# Nanobody mutants against a DUF6471 domain

The target was a DUF6471 domain-containing protein from Pseudomonadota.

Target sequence: MTEQTTVLDDAYWKGYVRGLLKAEIARRNISYVEISERLAAQGIHESPQNISNKIARGTFGAIFMVQVLRVIGCEELNVK

Starting nanobody (VHH): EVQLVESGGGLVQAGGSLRLSCVASGIIVEDAALAWYRQPPGNERDWVATIVDIIIRYADSVKGRFTVSRDNAKNTLYLQMNSLEPEDTATYYCWDVDNDIWGQGTLVTVSS

Modelled complex:
Amino acid sequence: MTEQTTVLDDAYWKGYVRGLLKAEIARRNISYVEISERLAAQGIHESPQNISNKIARGTFGAIFMVQVLRVIGCEELNVK
Amino acid sequence: EVQLVESGGGLVQAGGSLRLSCVASGIIVEDAALAWYRQPPGNERDWVATIVDIIIRYADSVKGRFTVSRDNAKNTLYLQMNSLEPEDTATYYCWDVDNDIWGQGTLVTVSS
Repeated sequence: MTEQTTVLDDAYWKGYVRGLLKAEIARRNISYVEISERLAAQGIHESPQNISNKIARGTFGAIFMVQVLRVIGCEELNVK
Repeated sequence: EVQLVESGGGLVQAGGSLRLSCVASGIIVEDAALAWYRQPPGNERDWVATIVDIIIRYADSVKGRFTVSRDNAKNTLYLQMNSLEPEDTATYYCWDVDNDIWGQGTLVTVSS
């Protein structure tokens, strides 16, 4: 059986994870200002601009990703 | 300055189809995080669909009936709406996630 494999580079995965997180934000219409405020209520201090910059770069860590997902009320993440 | 302009709304019979356009300026649609929302008369805005990079998401109520796409040459986001039902009646908006900018909206009325 012949298998066709595409090597996906770092830029692809940065874009993928950025897209996953932004899509959950977009479906809830929550601003980065509001996300910043909700994070602060949890003792996590990130400016709206830092949140925007981290997400845009696609290099944020798993901790940041989960923190954001939780404060926007995301209970399940579809990775496909 | 970022601007989004929706068009293509109108009156359509139930079961019909309609294609909405969102023409952008001040951003590149290919690279943008964009969403479609709709506001039924007298109700809150509801999320319809999102496109960010290669990730496309739809609300359950429109899956299989609506399709989002881009025309990068025209810097335009589309929403193809098929099998329309009266509950799809709403003003439809496009939204730029990163800039928090809305278009003016385009009214879709689906008659039974």

All structures and binding outcomes here were predicted by computation, with no affinity measurements behind them.

## Position 57 and the CDR3 side

Within the binder, the R57Y change in CDR2 (numbered sequentially along each chain) sharply decreased predicted affinity compared with the parent, the best design so far. Arg57 had hydrogen-bonded to the backbone of the target's Asn78 and Lys80. A rigid aromatic ring may have fitted poorly where a flexible side chain had reached, but the mutant had no reliable pose in which to check this.

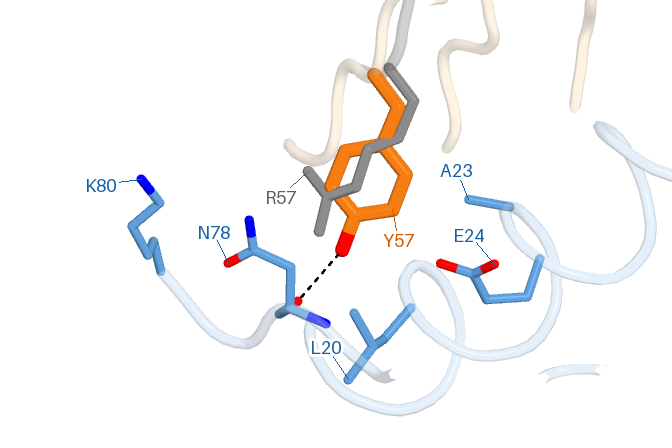
R57Y near target Leu20, Ala23, Glu24, Asn78 and Lys80, with the old side chain gray, the new one orange and target residues blue. Throughout, dashed lines are the polar contacts of just the one model drawn; the discussion ignores those that don't recur across predictions.

The A33P+I55L+W95L mutant was predicted to bind far less avidly than the parent, and could not be placed with confidence. In the parent, Ala33 in CDR1 grazed the target's Lys22, Ile55 in CDR2 lay against its Tyr16, Gly19 and Leu20, and Trp95 in CDR3 covered its Ala26 and Asn29. Backbone strain from proline or poorer packing by either leucine could have been responsible.

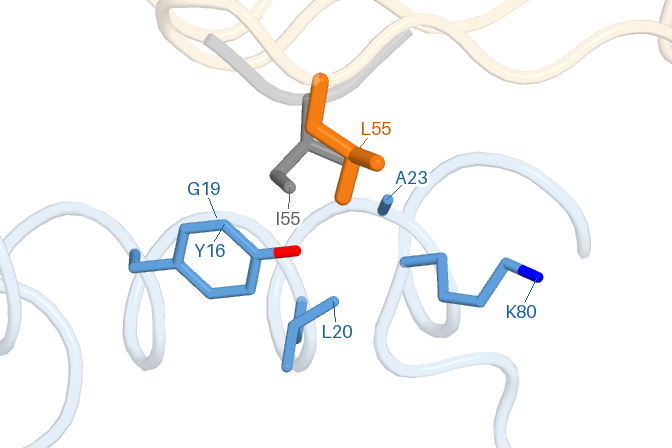
I55L, laid onto the parent's pose, near target Tyr16, Gly19, Leu20, Ala23 and Lys80.

With R57K, the binder's predicted affinity fell. Lys57 kept the hydrogen bond to the backbone of the target's Asn78 but lost the one to Lys80. Since the charge was unchanged, the difference probably lay in geometry: arginine's broad guanidinium group can span acceptors that lysine's compact amine cannot.

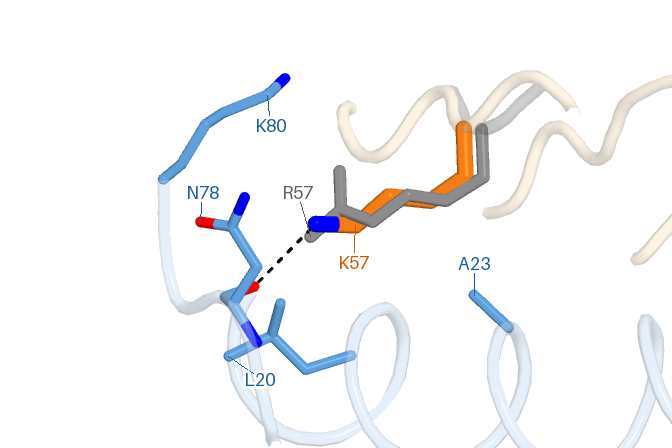
R57K near target Leu20, Ala23, Asn78 and Lys80.

Changing the binder by A35G+D98S+D100N severely impaired predicted binding and left no dependable pose. Asp98 in CDR3 had formed a salt bridge with the target's Lys22 and a hydrogen bond with its Tyr32, whereas Ala35 and Asp100 had only brushed the target's Ala26 and Ser31, respectively. Losing the salt bridge was a plausible cause, though its effect could not be separated from the others.

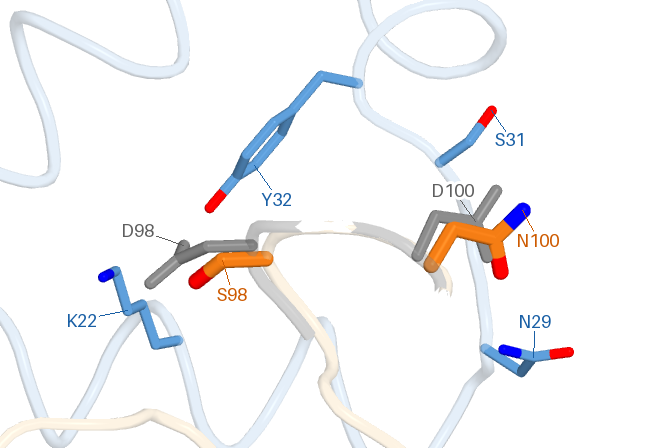
D98S and D100N, laid onto the parent's pose, near target Lys22, Asn29, Ser31 and Tyr32.

The W95V change decreased the binder's predicted affinity. Trp95 had rested against the target's Ala26 and Asn29, while the much shorter valine made no lasting contact. The binder's framework suffered too, as Tyr37 lost its hydrogen bond to the backbone of target Arg27 and Trp102 came away from target Asn29. The large indole therefore seemed to support a whole patch of the interface.

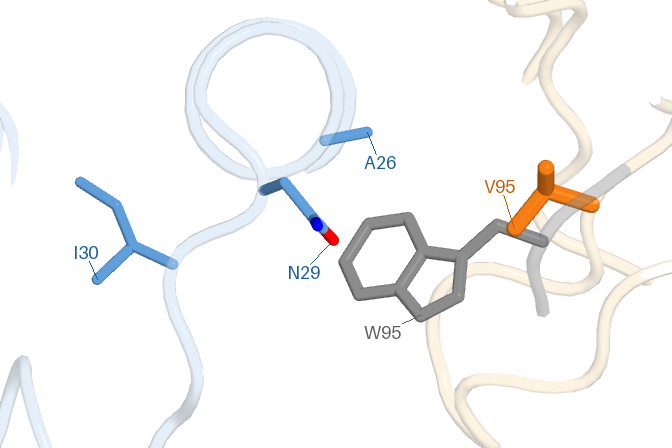
W95V near target Ala26, Asn29 and Ile30.

## The surface facing the target helix

The T50S mutant was predicted to bind more avidly than the parent, and it became the new parent. Thr50 in CDR2 had pressed against the target's helical Ala23 and Ala26, which serine only skimmed. Reduced contact did not itself explain the gain. Possibly, removing threonine's methyl group while keeping a hydroxyl relieved crowding against the helix.

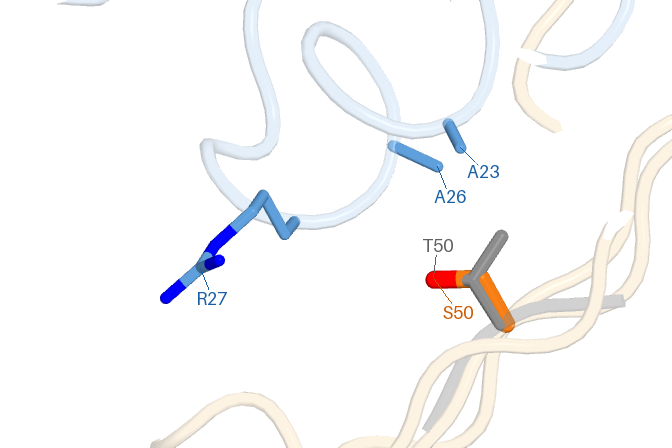
T50S near target Ala23, Ala26 and Arg27.

With A35N in CDR1, predicted affinity dropped. The old and new side chains both made only marginal contact with the target's Ala26, so the contacts offered no explanation. A larger polar amide may have been awkward beside a target methyl group, which cannot hydrogen-bond with it.

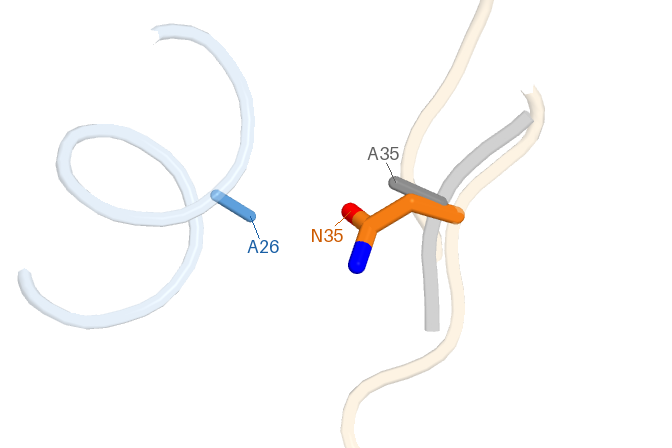
A35N near target Ala26.

The I55F change enhanced predicted binding and was carried forward alongside T50S. Phenylalanine covered the same target residues as isoleucine: Tyr16, Gly19 and Leu20. Its flat ring may have fitted better over the glycine, which leaves the helix surface exposed.

The surrounding contacts also shifted. The binder's Ala33 and Val52 settled against target Lys22 and Ala23, respectively, and its Asp53 traded contact with target Gly15 for a hydrogen bond to the Gly19 backbone. Meanwhile, the binder's Ile54 left target Tyr12, and its Arg57 lost the hydrogen bond to target Lys80.

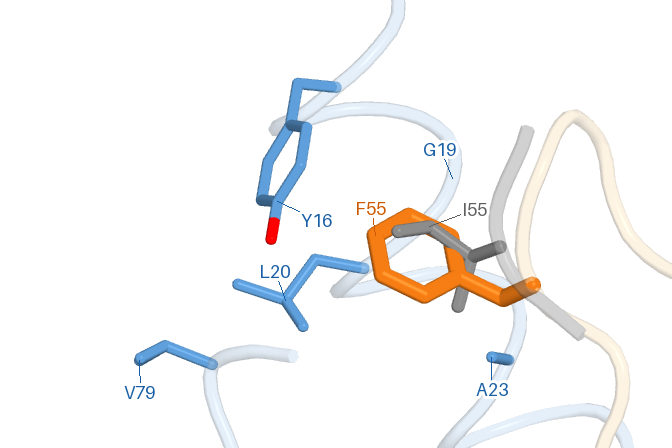
I55F near target Tyr16, Gly19, Leu20, Ala23 and Val79.

## Along CDR2 and into CDR1

Within the binder, R57E left predicted affinity about the same, and the parent was kept. By now, Arg57 was making only light contact with the target's Leu20, Glu24, Asn78 and Lys80. Glutamate formed salt bridges with the target's Arg27 and Lys80, and the binder's Phe55 gained contact with target Ala23. However, the new carboxylate also sat near the target's Glu24, so repulsion may have offset the attraction.

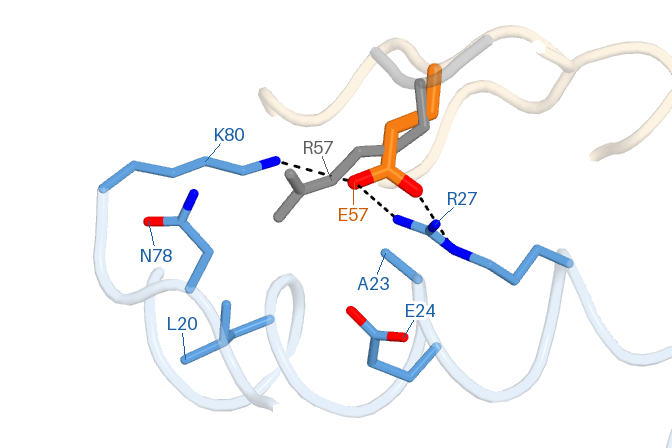
R57E near target Leu20, Ala23, Glu24, Arg27, Asn78 and Lys80.

The D53Y mutant was expected to bind less avidly than the parent. Asp53 had made a salt bridge with the target's Arg18 and had both touched Gly19 and hydrogen-bonded to its backbone. Tyrosine instead leaned on the target's Gly15 and Tyr16, while the binder's Arg57 recovered its hydrogen bond to target Lys80. These gains apparently could not replace a short acidic side chain paired with an arginine.

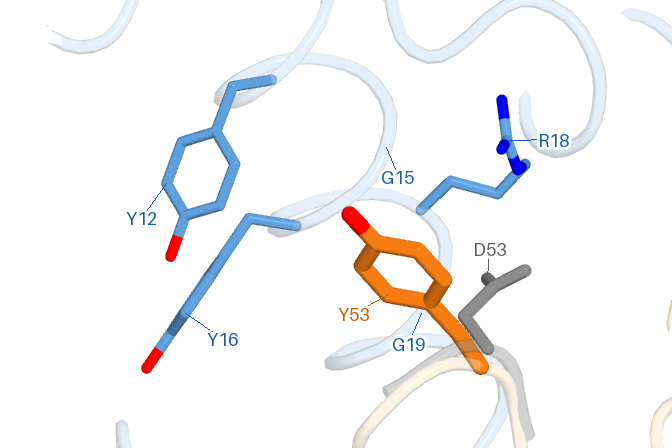
D53Y near target Tyr12, Gly15, Tyr16, Arg18 and Gly19.

With A32S, predicted affinity stayed about where it was, and the change was not kept. Neither alanine nor serine at this CDR1 position made persistent contact with the target, so the added hydroxyl had little to act on. The binder's Arg57 again regained its hydrogen bond to the backbone of target Lys80, without evident benefit.

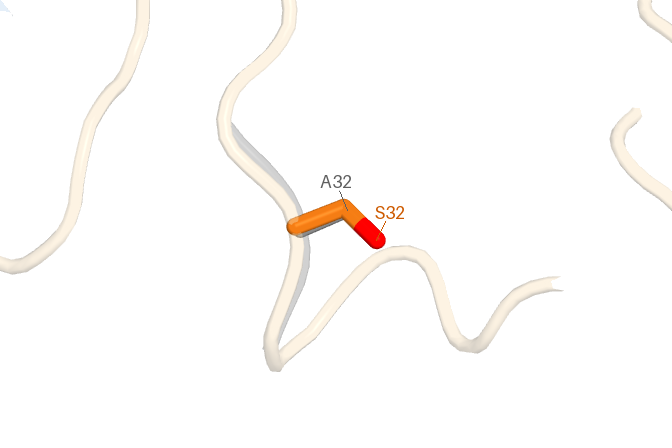
A32S, with no target residue close enough to be drawn.

Changing the binder by I54G impaired predicted binding. Ile54 in CDR2 had lain against the target's Tyr16, and glycine had no side chain to maintain that contact. The loss of hydrophobic cover for the ring, perhaps together with a more flexible loop, was the likely cost.

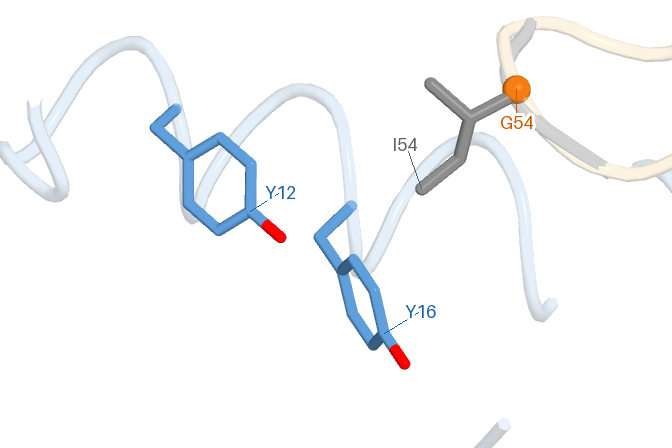
I54G near target Tyr12 and Tyr16.

The I28L+V52A+R57E changes increased predicted affinity, and all three passed into the new parent. Position 28 in CDR1 had no stable target contact before or after. Val52 had touched the target's Gly19, Lys22 and Ala23, of which alanine retained only Lys22. Glu57 again paired with the target's Arg27 and Lys80 while lying close to its Glu24. Elsewhere in the binder, Phe55 gained contact with target Ala23, and Asp98 lost its packing against target Lys22 but kept the salt bridge.

Because R57E alone had been neutral, the gain seemed to need at least one of the other changes. A smaller residue at 52 may have let CDR2 settle more comfortably, but no mutant isolated that effect.

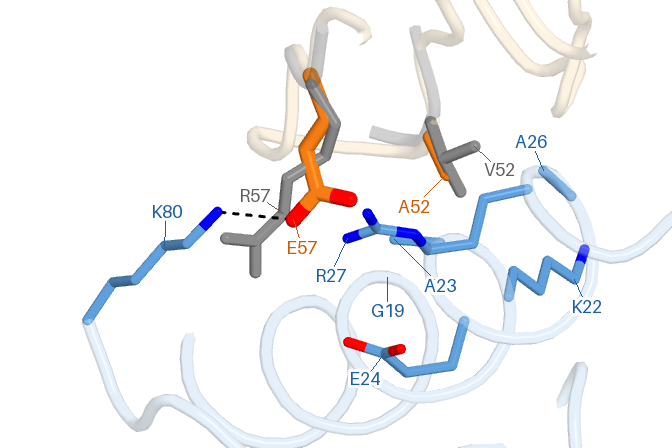
V52A and R57E near target Gly19, Lys22, Ala23, Glu24, Ala26, Arg27 and Lys80.

## Position 55 and the polar edges

The F55L mutant was predicted to bind less avidly than the parent. In this background, Phe55 spanned the target's Tyr16, Gly19, Leu20, Ala23 and Lys80, whereas leucine reached only Gly19 and Leu20. As both residues are hydrophobic, the ring's breadth and shape appeared to be what mattered.

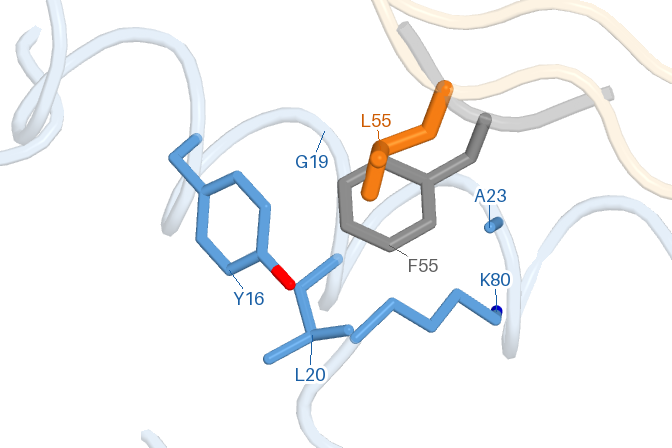
F55L near target Tyr16, Gly19, Leu20, Ala23 and Lys80.

With F55Y, predicted affinity fell. Tyrosine preserved all of phenylalanine's contacts and added a hydrogen bond to the target's Tyr16, so the contacts did not account for the decline. One possibility was that partly burying the hydroxyl cost more in lost hydration than the new bond repaid.

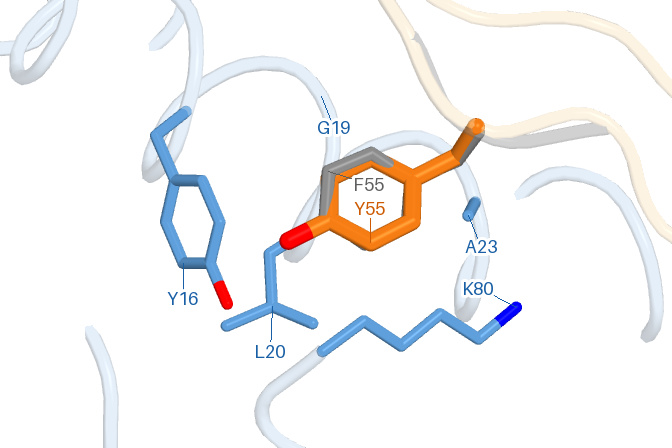
F55Y near target Tyr16, Gly19, Leu20, Ala23 and Lys80.

The D100G change in CDR3 impaired predicted binding. Asp100 had sat against the target's Ser31, and glycine gave up that contact, although the binder's Ala52 picked up one with target Gly19. With no salt bridge at stake, the cost may have come from lost edge packing or a looser CDR3.

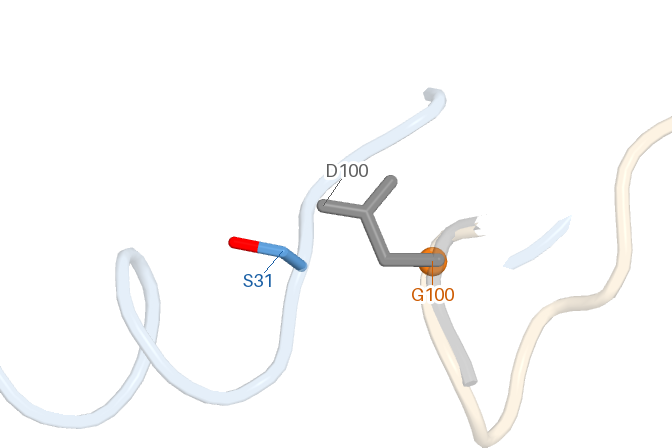
D100G near target Ser31.

Within the binder, A33P+D53K+E57R greatly decreased predicted affinity, and no trustworthy pose emerged. In the parent, Ala33 touched the target's Lys22, Asp53 paired with its Arg18, and Glu57 paired with its Arg27 and Lys80. Reversing both charges beside basic target residues could have caused repulsion, and proline could have distorted CDR1. Arginine at 57 had been tolerated earlier, making the other two changes likelier suspects, though neither was tested alone.

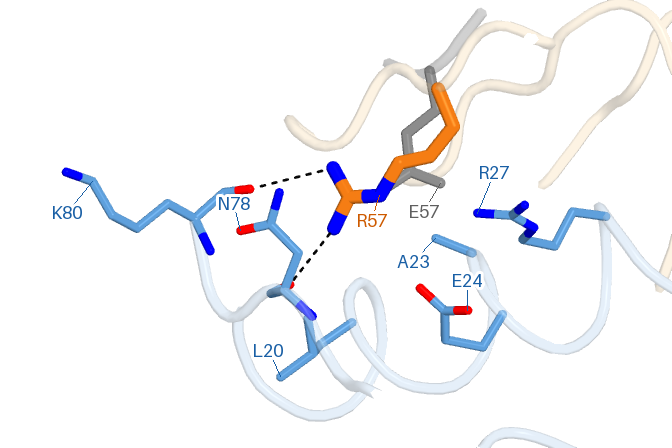
E57R near target Leu20, Ala23, Glu24, Arg27, Asn78 and Lys80.

The F55V mutant was expected to bind less avidly than the parent. Valine still touched the target's Tyr16, Gly19 and Leu20 but fell short of Ala23 and Lys80, and the binder's Glu57 lost its salt bridge with target Arg27. New contacts from the binder's Ala52 to target Gly19 and from its Ile54 to target Tyr12 suggested that the loop had shifted without making up for the missing ring.

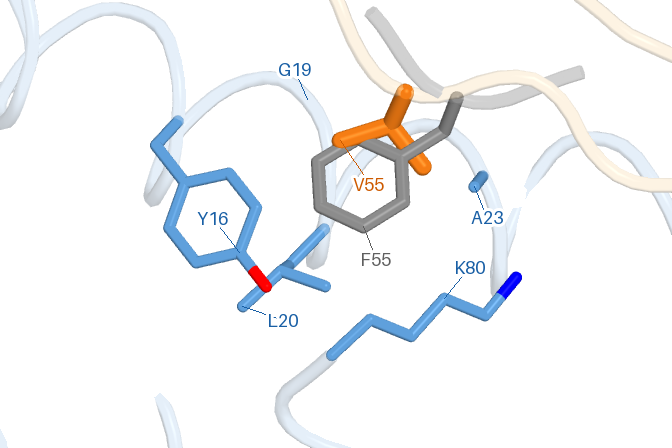
F55V near target Tyr16, Gly19, Leu20, Ala23 and Lys80.

With D53Q+F55I+D98I, predicted affinity fell steeply, and the complex could not be modelled with confidence. The changes removed the acids that had paired with the target's Arg18 and Lys22, the side chain that had hydrogen-bonded to its Tyr32, and the ring over its helix. Any of these losses could have contributed, and their shares remained unknown.

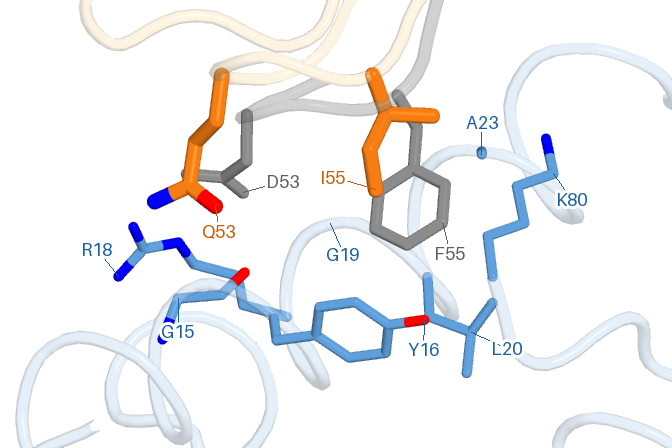
F55I and D53Q, laid onto the parent's pose, near target Gly15, Tyr16, Arg18, Gly19, Leu20, Ala23 and Lys80.

## The interface as a whole

The best design carried I28L+T50S+V52A+I55F+R57E. It was predicted to bind far better than the starting nanobody, with a confidently modelled interface.

Final sequence: EVQLVESGGGLVQAGGSLRLSCVASGILVEDAALAWYRQPPGNERDWVASIADIFIEYADSVKGRFTVSRDNAKNTLYLQMNSLEPEDTATYYCWDVDNDIWGQGTLVTVSS

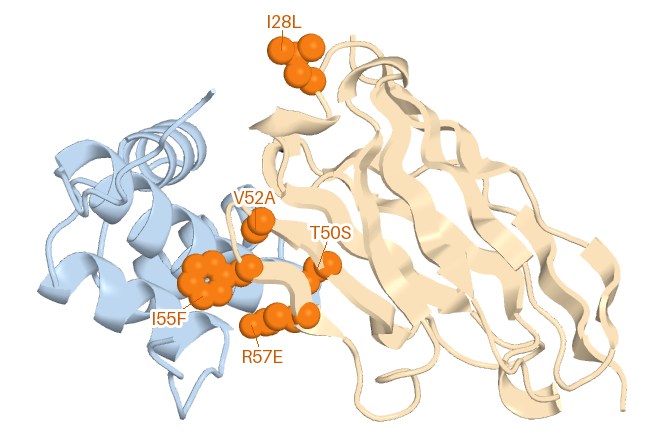
The final complex, with the target pale blue, the binder pale orange and the side chains that differ from the start as orange spheres.

The predictions favored a binder that covered the target's helix from Tyr16 to Arg27 with well-fitted nonpolar side chains. Phenylalanine at binder position 55 was preferred to isoleucine, leucine, valine and tyrosine, and Ile54 added useful cover for target Tyr16. Near target Ala26 and Asn29, the models favored the bulky Trp95, accompanied by the binder's Val97 and its framework residues Tyr37, Trp47 and Trp102, none of which was varied. Small residues suited binder positions 35 and 50, facing the helix's alanines, while the evidence for Ala52 came only from a combined mutant.

Around that core, the predictions favored acids facing the target's basic residues: Asp53 at Arg18 and, on less direct evidence, Asp98 at Lys22. Glu57 reached target Arg27 and Lys80 but offered no advantage alone, perhaps because target Glu24 was so close.

The models argued against shrinking binder positions 55 or 95, putting glycine at 54 or 100, adding polar groups at 35 or 55, and placing tyrosine at 53 or 57 or lysine at 57. Every mutant carrying Pro33 or lacking Asp98 also fared badly, though always alongside other changes.